Researcher: The target is an LXG domain-containing protein from Bacillales, possibly just one domain of it. The site lies along its helices, and the binder is a nanobody.

Target sequence: MEQQIHIMKRTLELSDTMGEALNHIKTQINEGHIENTIQLANDTMTAFVSIIQSMKAFLEELPANQIEIYTDTLVRSFDALITAYEQQQTGKILEILQFNVLPAYKNWRMELRKQLGPYIIS

Starting binder: QVQLVESGGGMVQPGGSLRLSCAASGFPFLIFYMSWVRRAPGKGPEWVSYIGNLGDDTDYADSVKGRFTISRDNAKNTLYLQMNSLKPEDTALYYCARHRNILSPGGLDIWGQGTQVTVSS

Predicted complex (target, then binder):
């Protein structure tokens, strides 16, 4: 019981760190430093996969929710982002980050907070 | 730069074993499915095995099932193929390949140059 709450809390904390990283990447691209963002983008995607794995500890015990739907949307957005980085499509990277990745992240994070918040507030 | 580099090939007698390695660099290895593919002399490519990003989703071609084991070490960005009970028909150039889609199987988009495995008496 207490172990699942600990995992839920760490999941929310790491998801917030992802948001900080994504916003930093956006700032760096807008300042013309896109080449400096590749490692942080890769680290952000790795953190996302770690969260997906951690959610296996509690996801089936939650009432009906939209976490998996929003997770799938974010997966597709990251897939498009990494393809754009590898093809060196500079303008497309910023477009995908601003209009696909960040909105998908925000919806996913909001659903995580909605579903997990009640378990860790008390 | 995205790169896959295979190693560990060589000559071995029937019944022998080899362990192939594939070093990955330039991309977040953890988020991709990976495959081994082989090309025997005079033949087209034959899919051998795939492994999911966490190592838990694996499958094998019927011709190698029970003899070959795919694995990965995500801390070292390395894919492996343990080949046991080798037969002359396993003689081929073995390629490491990355799946196009993240977190799921898909078509193969990045390939190494291959490592030669020769099984003969």
């Amino acid at each position: 019981m207490e172990q699942q709450i600990h995992i839920m809390k760490r999941t929310l904390e790491l998801s917030d760190t992802m948001g900080e990283a994504l916003n930093h990447i956006k700032t760096q691209i807008n300042e013309g430093h896109i080449e400096n963002t590749i490692q942080l983008a890769n680290d952000t995607m790795t953190a996302f996969v770690s969260i997906i794995q951690s959610m296996k500890a509690f996801l089936e015990e939650l009432p009906a929710n939209q976490i998996e739907i929003y997770t799938d949307t974010l997966v597709r957005s990251f897939d498009a982002l990494i393809t754009a980085y590898e093809q060196q499509q500079t303008g497309k990277i910023l477009e995908i980050l601003q209009f696909n990745v960040l909105p998908a992240y925000k919806n996913w994070r909001m659903e995580l907070r909605k579903q997990l918040g009640p378990y860790i507030i008390s | 730069q995205v790169q896959l580099v295979e190693s560990g090939g060589g000559m071995v007698q029937p019944g022998g074993s080899l362990r192939l390695s594939c070093a990955a660099s330039g991309f977040p290895f953890l988020i991709f499915y990976m495959s081994w593919v082989r090309r025997a002399p005079g033949k087209g490519p034959e899919w051998v095995s795939y492994i999911g990003n966490l190592g838990d989703d694996t499958d094998y071609a019927d011709s190698v099932k029970g003899r070959f084991t795919i694995s990965r070490d995500n801390a070292k960005n390395t894919l492996y193929l343990q080949m046991n009970s080798l037969k002359p028909e396993d003689t081929a150039l073995y390629y490491c390949a990355r799946h196009r889609n993240i977190l799921s199987p898909g078509g193969l988009d990045i390939w190494g140059q291959g490592t030669q495995v020769t099984v003969s008496s």

How do they meet?

Modeller: The structures, and every verdict on whether binding rises, falls or holds, come from computation rather than measurement. Numbering is sequential along each chain, with no antibody scheme. In the binder's CDR1 loop, P28, L30, I31 and F32 cover target N42, M45, T46, V49 and I82. In CDR3, I102 and L103 lie against target V49, V75, F78 and D79, while R98 forms a salt bridge with target E86.

Researcher: For the first round, could you tell me whether P28L with I31Y improves affinity?

Modeller: No, predicted affinity drops sharply. Binder P28 originally rests against target N42 and I82, and binder I31 against M45 and V49. The variant cannot be placed reliably, so there are no new contacts to show which swap is responsible.

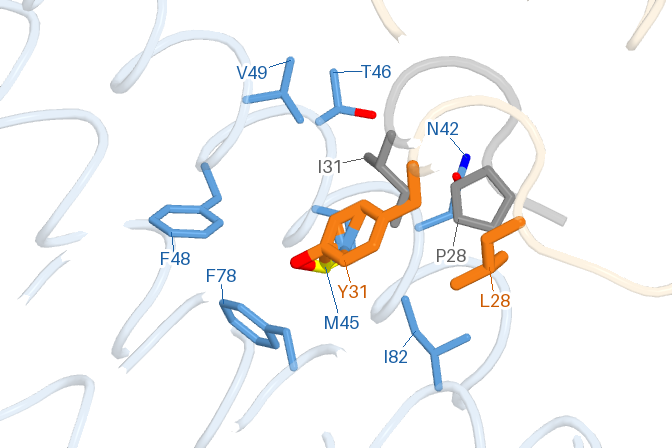
Swaps P28L and I31Y near target N42, M45, V49 and I82, with old side chains gray, new ones orange and target residues blue. In every panel, a dashed line is a polar contact in that particular model; only those that persist from model to model count as bonds in the text.

Researcher: Would N101Y, in CDR3, make the binder better?

Modeller: Probably, yes; predicted binding improves. The asparagine only grazes target D79, whereas tyrosine lies against it, and the backbone of binder I102 gains a hydrogen bond to D79. The ring may help seat the loop, outweighing the contacts lost by binder L30 with target V49 and binder I102 with target F78. Y101 joins the running best.

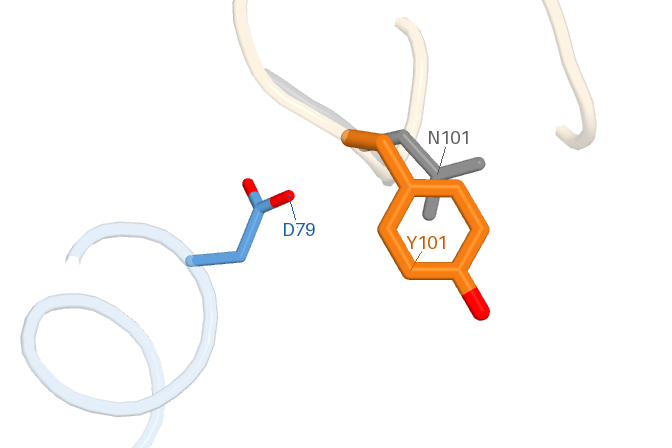
Swap N101Y beside target D79.

Researcher: What is the expected affinity change for L103F, further along that loop?

Modeller: A decrease is expected, so leucine stays. In the running best it touches target V49, and phenylalanine adds F48, I52 and V75. However, binder P28 and F32 lose target I82, and binder I31 loses V49. The bigger ring may make its contacts at CDR1's expense.

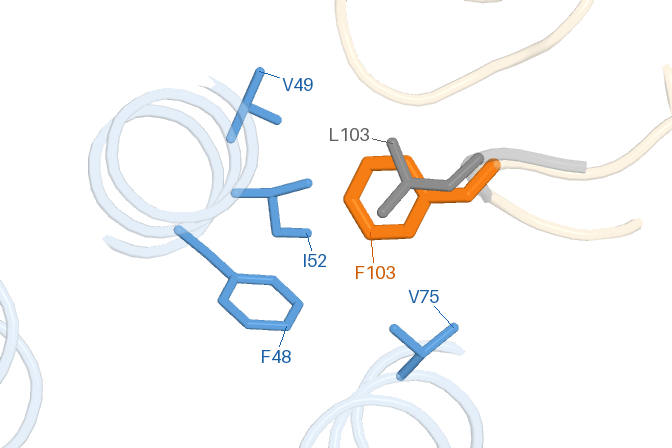
Swap L103F among target F48, V49, I52 and V75.

Researcher: What's the likely effect of Y101N with I102F?

Modeller: Likely a large loss in predicted binding. Binder Y101 leans on target D79, and binder I102 contacts V75 and D79, but the variant has no dependable placement. Undoing the helpful tyrosine probably contributes, and the phenylalanine's own effect can't be separated out.

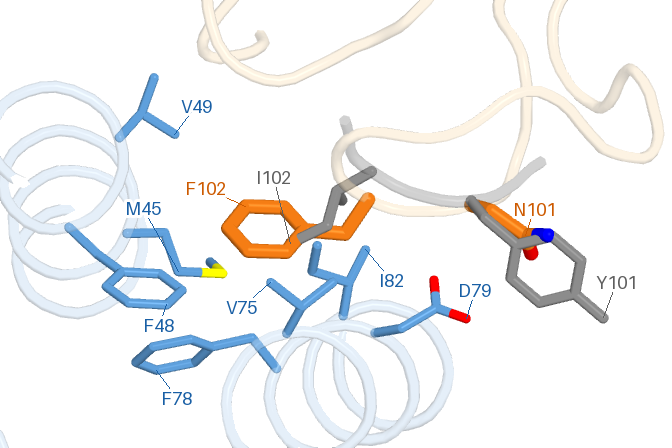
Swaps Y101N and I102F near target V75, F78, D79 and I82.

Researcher: Compare P28F, in CDR1, with the running best: which binds more tightly?

Modeller: The P28F variant, by prediction, and it becomes the running best. Proline touches target N42 and I82, while phenylalanine touches N42 and M45, whose flexible, nonpolar side chain plausibly suits a ring. Elsewhere, binder I31 shifts from target V49 to I82 and binder I102 regains target F78, though binder V2 and F32 lose contacts.

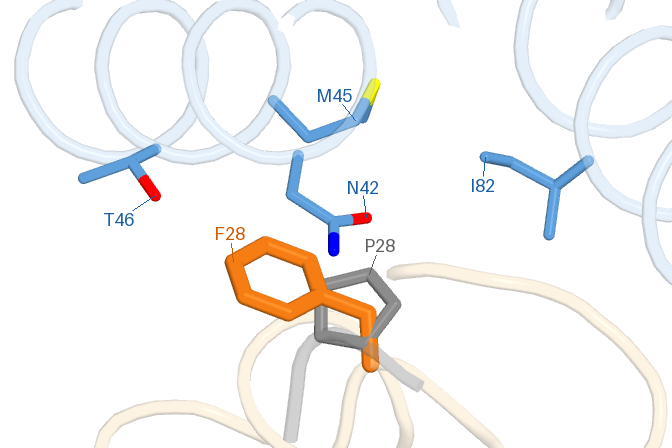
Swap P28F with target N42, M45, T46 and I82.

Researcher: Say whether R98Y, in CDR3, hurts or helps binding.

Modeller: It hurts badly in the prediction. Neutral tyrosine cannot replace arginine's salt bridge to target E86, and no trustworthy bound arrangement emerges. That suggests the charge pair anchors the binder, and R98 stays.

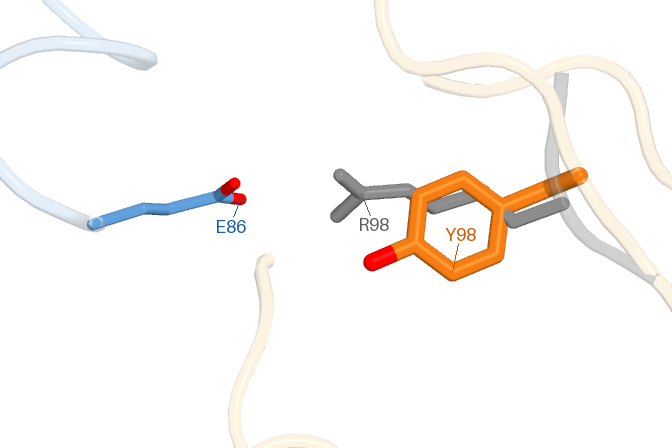
Swap R98Y beside target E86, with the variant laid onto the earlier design's pose.

Researcher: Could you tell me whether L30T with R98N improves affinity?

Modeller: No, computed affinity falls steeply. Beforehand, binder L30 rests on target T46 and binder R98 pairs with E86; afterwards, the binder's position is uncertain. Losing the salt bridge again could be explanation enough, so this round says little about threonine.

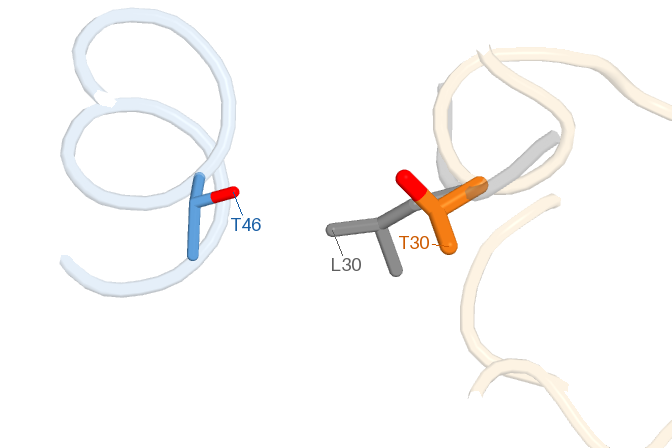
Swap L30T beside target T46, with the variant laid onto the earlier design's pose.

Researcher: Would F27R with L30N, both in CDR1, make the binder better?

Modeller: Probably, yes; modelled binding strengthens. Binder F27 hardly reaches target E86, while arginine lies along target I38 and hydrogen-bonds to Q39. At binder position 30, simple contact with target T46 gives way to hydrogen bonds with N42 and T46. Polar side chains seem to suit this polar stretch, though neither swap earns the credit alone. Both carry forward, despite the loss of a salt bridge between binder D56 and target K56.

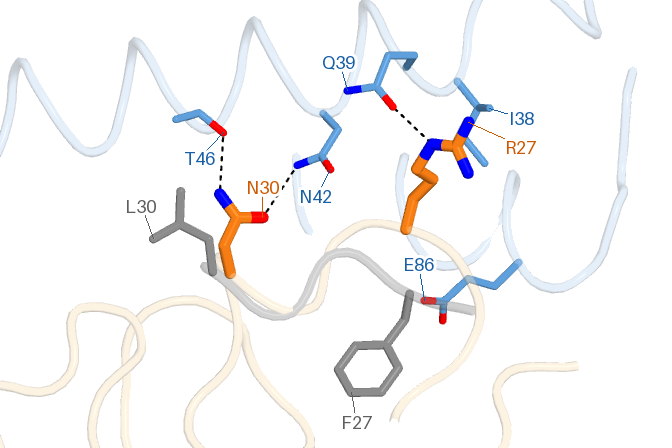
Swaps F27R and L30N with target I38, Q39, N42, T46 and E86.

Researcher: What affinity change is expected for R27F with Y101R?

Modeller: A large predicted decrease. Phenylalanine gives up target I38 and Q39 and merely brushes E86, and binder N30 loses its hydrogen bond to target N42. Binder R101 does form a salt bridge with target D79, which the tyrosine by now scarcely contacts. The CDR1 losses may outweigh that bridge, or arginine may itself fit poorly there.

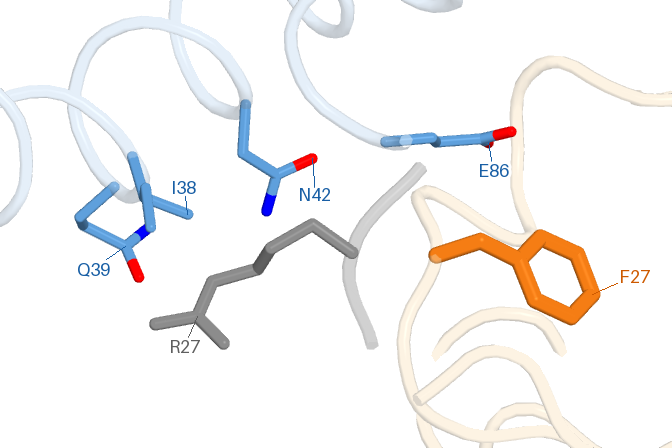
Swap R27F with target I38, Q39, N42 and E86.

Researcher: What's the likely effect of I31F, in CDR1?

Modeller: Likely a gain in computed binding. Isoleucine here touches target M45, whereas phenylalanine spans N42, M45, T46, V49 and I82. The broad ring appears to fill this largely nonpolar patch better. Binder R27 also gains a backbone hydrogen bond with target N42, while binder N30 loses its bond to T46. F31 enters the running best.

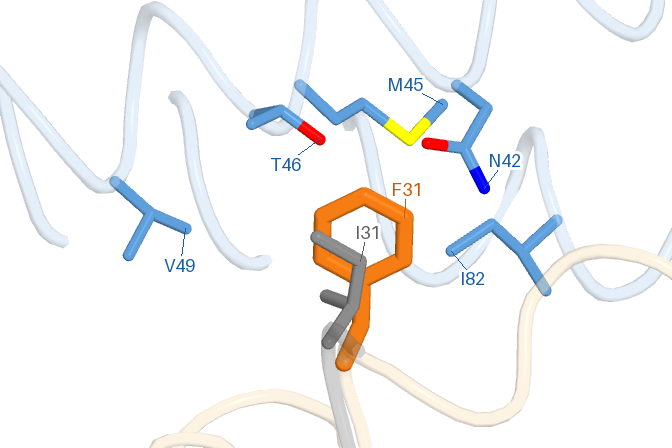
Swap I31F among target N42, M45, T46, V49 and I82.

Researcher: Which binds more tightly, R27D with R98Y or the running best?

Modeller: The running best, by a wide predicted margin. Aspartate keeps the contact with target I38 and the backbone bond with N42, but loses the hydrogen bond to Q39. Tyrosine finds no lasting partner to replace target E86. Since R98Y is very damaging alone, the aspartate's share is unclear.

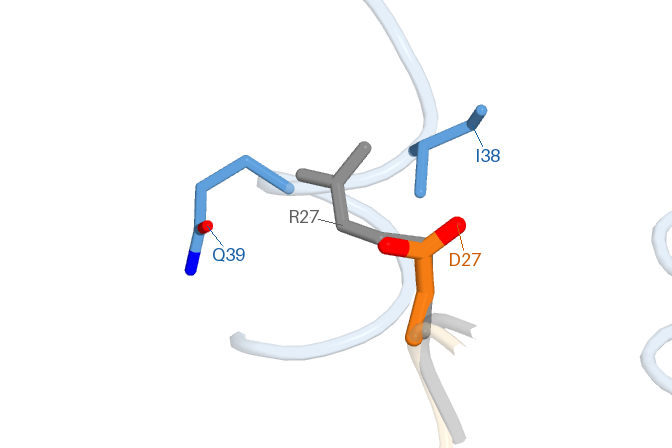
Swap R27D beside target I38 and Q39.

Researcher: Does I102M, in CDR3, hurt or help?

Modeller: Neither; predicted binding is about the same. Both side chains touch target F78, D79 and I82, and the backbone bond to D79 survives. Methionine trades target V75 for M45, apparently an even exchange of nonpolar contact. The running best keeps isoleucine.

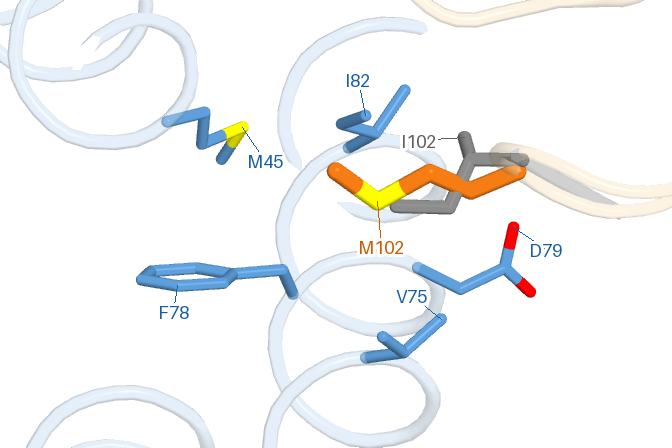
Swap I102M among target M45, V75, F78, D79 and I82.

Researcher: Could you tell me whether I102R improves affinity?

Modeller: No, modelled affinity drops a long way. Isoleucine's contacts with target V75, F78, D79 and I82, backbone bond included, give way to glancing contact with I52 and V75. Binder R27 and N30 also lose hydrogen bonds to target Q39 and N42. A long, charged side chain probably fits this mostly greasy spot poorly, even with an acid nearby.

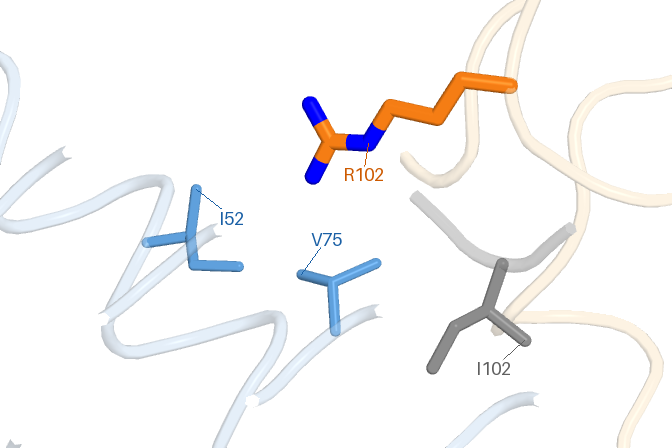
Swap I102R near target I52 and V75, with the old binder laid onto the new pose.

Researcher: Would F28P make the binder better?

Modeller: Probably not; the prediction looks far worse. Binder F28 now reaches target I38, N42, M45, I82 and Y85, and proline retains only N42. Neighbouring binder R27 also loses its hold on target I38, Q39 and N42. The ring seems both to cover target surface and to position the loop.

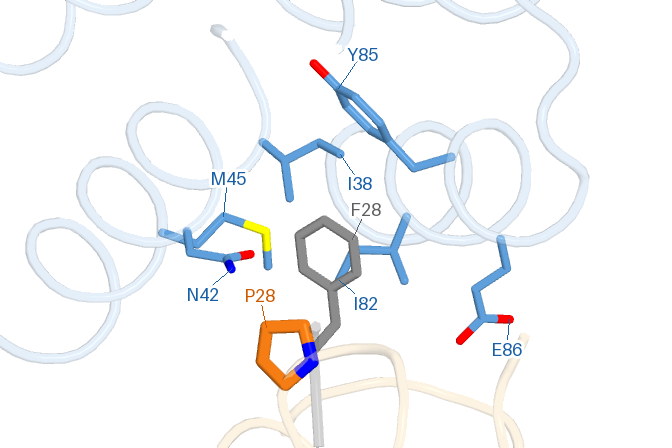
Swap F28P with target I38, N42, M45, I82, Y85 and E86.

Researcher: What is the expected affinity change for I102D?

Modeller: A large decrease is expected. Isoleucine's nonpolar contacts and its backbone bond disappear, leaving a negative charge close to target D79. Repulsion probably compounds the lost packing.

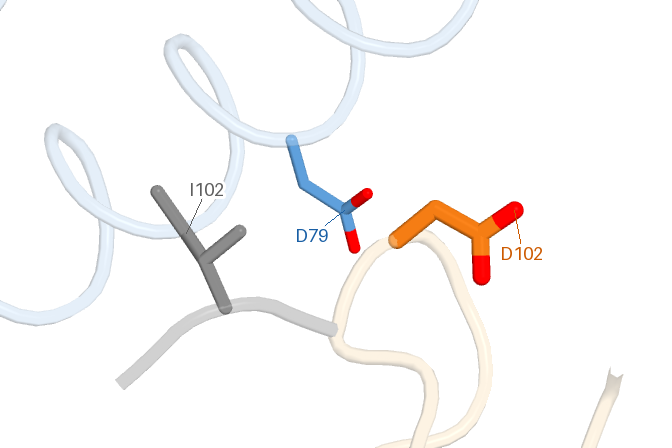
Swap I102D beside target D79, with the old binder laid onto the new pose.

Researcher: What's the likely effect of R98Y with Y101F?

Modeller: Likely a heavy loss in predicted binding. The swaps remove the salt bridge to target E86 and the hydroxyl of a tyrosine that only skims target D79. No reliable complex results. R98Y could account for that alone, leaving Y101F unresolved.

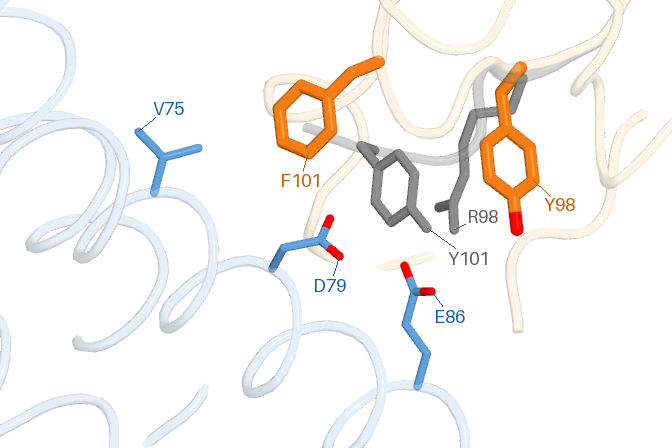
Swaps R98Y and Y101F near target V75, D79 and E86, with the variant laid onto the earlier design's pose.

Researcher: Which design comes out best overall?

Modeller: The one carrying F27R, P28F, L30N, I31F and N101Y. It is predicted to bind far better than the starting binder, and its interface is modelled with confidence.

Final sequence: QVQLVESGGGMVQPGGSLRLSCAASGRFFNFFYMSWVRRAPGKGPEWVSYIGNLGDDTDYADSVKGRFTISRDNAKNTLYLQMNSLKPEDTALYYCARHRYILSPGGLDIWGQGTQVTVSS

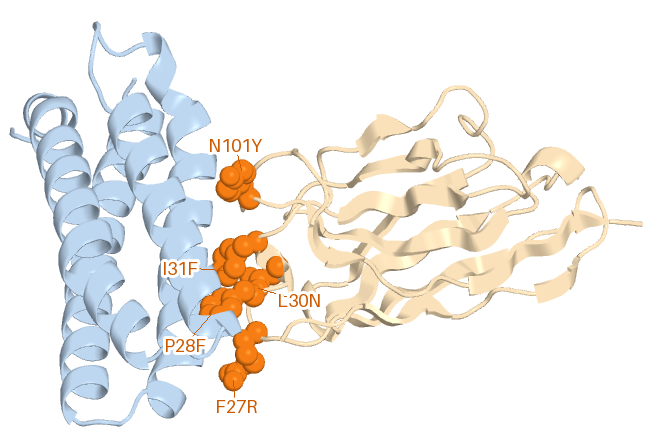
The whole final complex, with the target pale blue, the binder pale orange and side chains that differ from the start as orange spheres.

Researcher: So what does this target want from a binder?

Modeller: In CDR1, the predictions favor phenylalanine at binder positions 28 and 31, covering the surface around target M45 and I82. Beside them, they favor binder R27 and N30, which improve the design as a pair and hydrogen-bond to target Q39 and N42.

In CDR3, they favor arginine at 98 to pair with target E86, and tyrosine over asparagine at 101, although its direct contact ends up faint. Position 102 does best with a nonpolar chain, isoleucine or methionine, its backbone bonded to target D79. They argue against replacing binder R98, putting either charge at 102, returning to proline at 28, or enlarging L103 to phenylalanine, where extra local contact comes with losses elsewhere.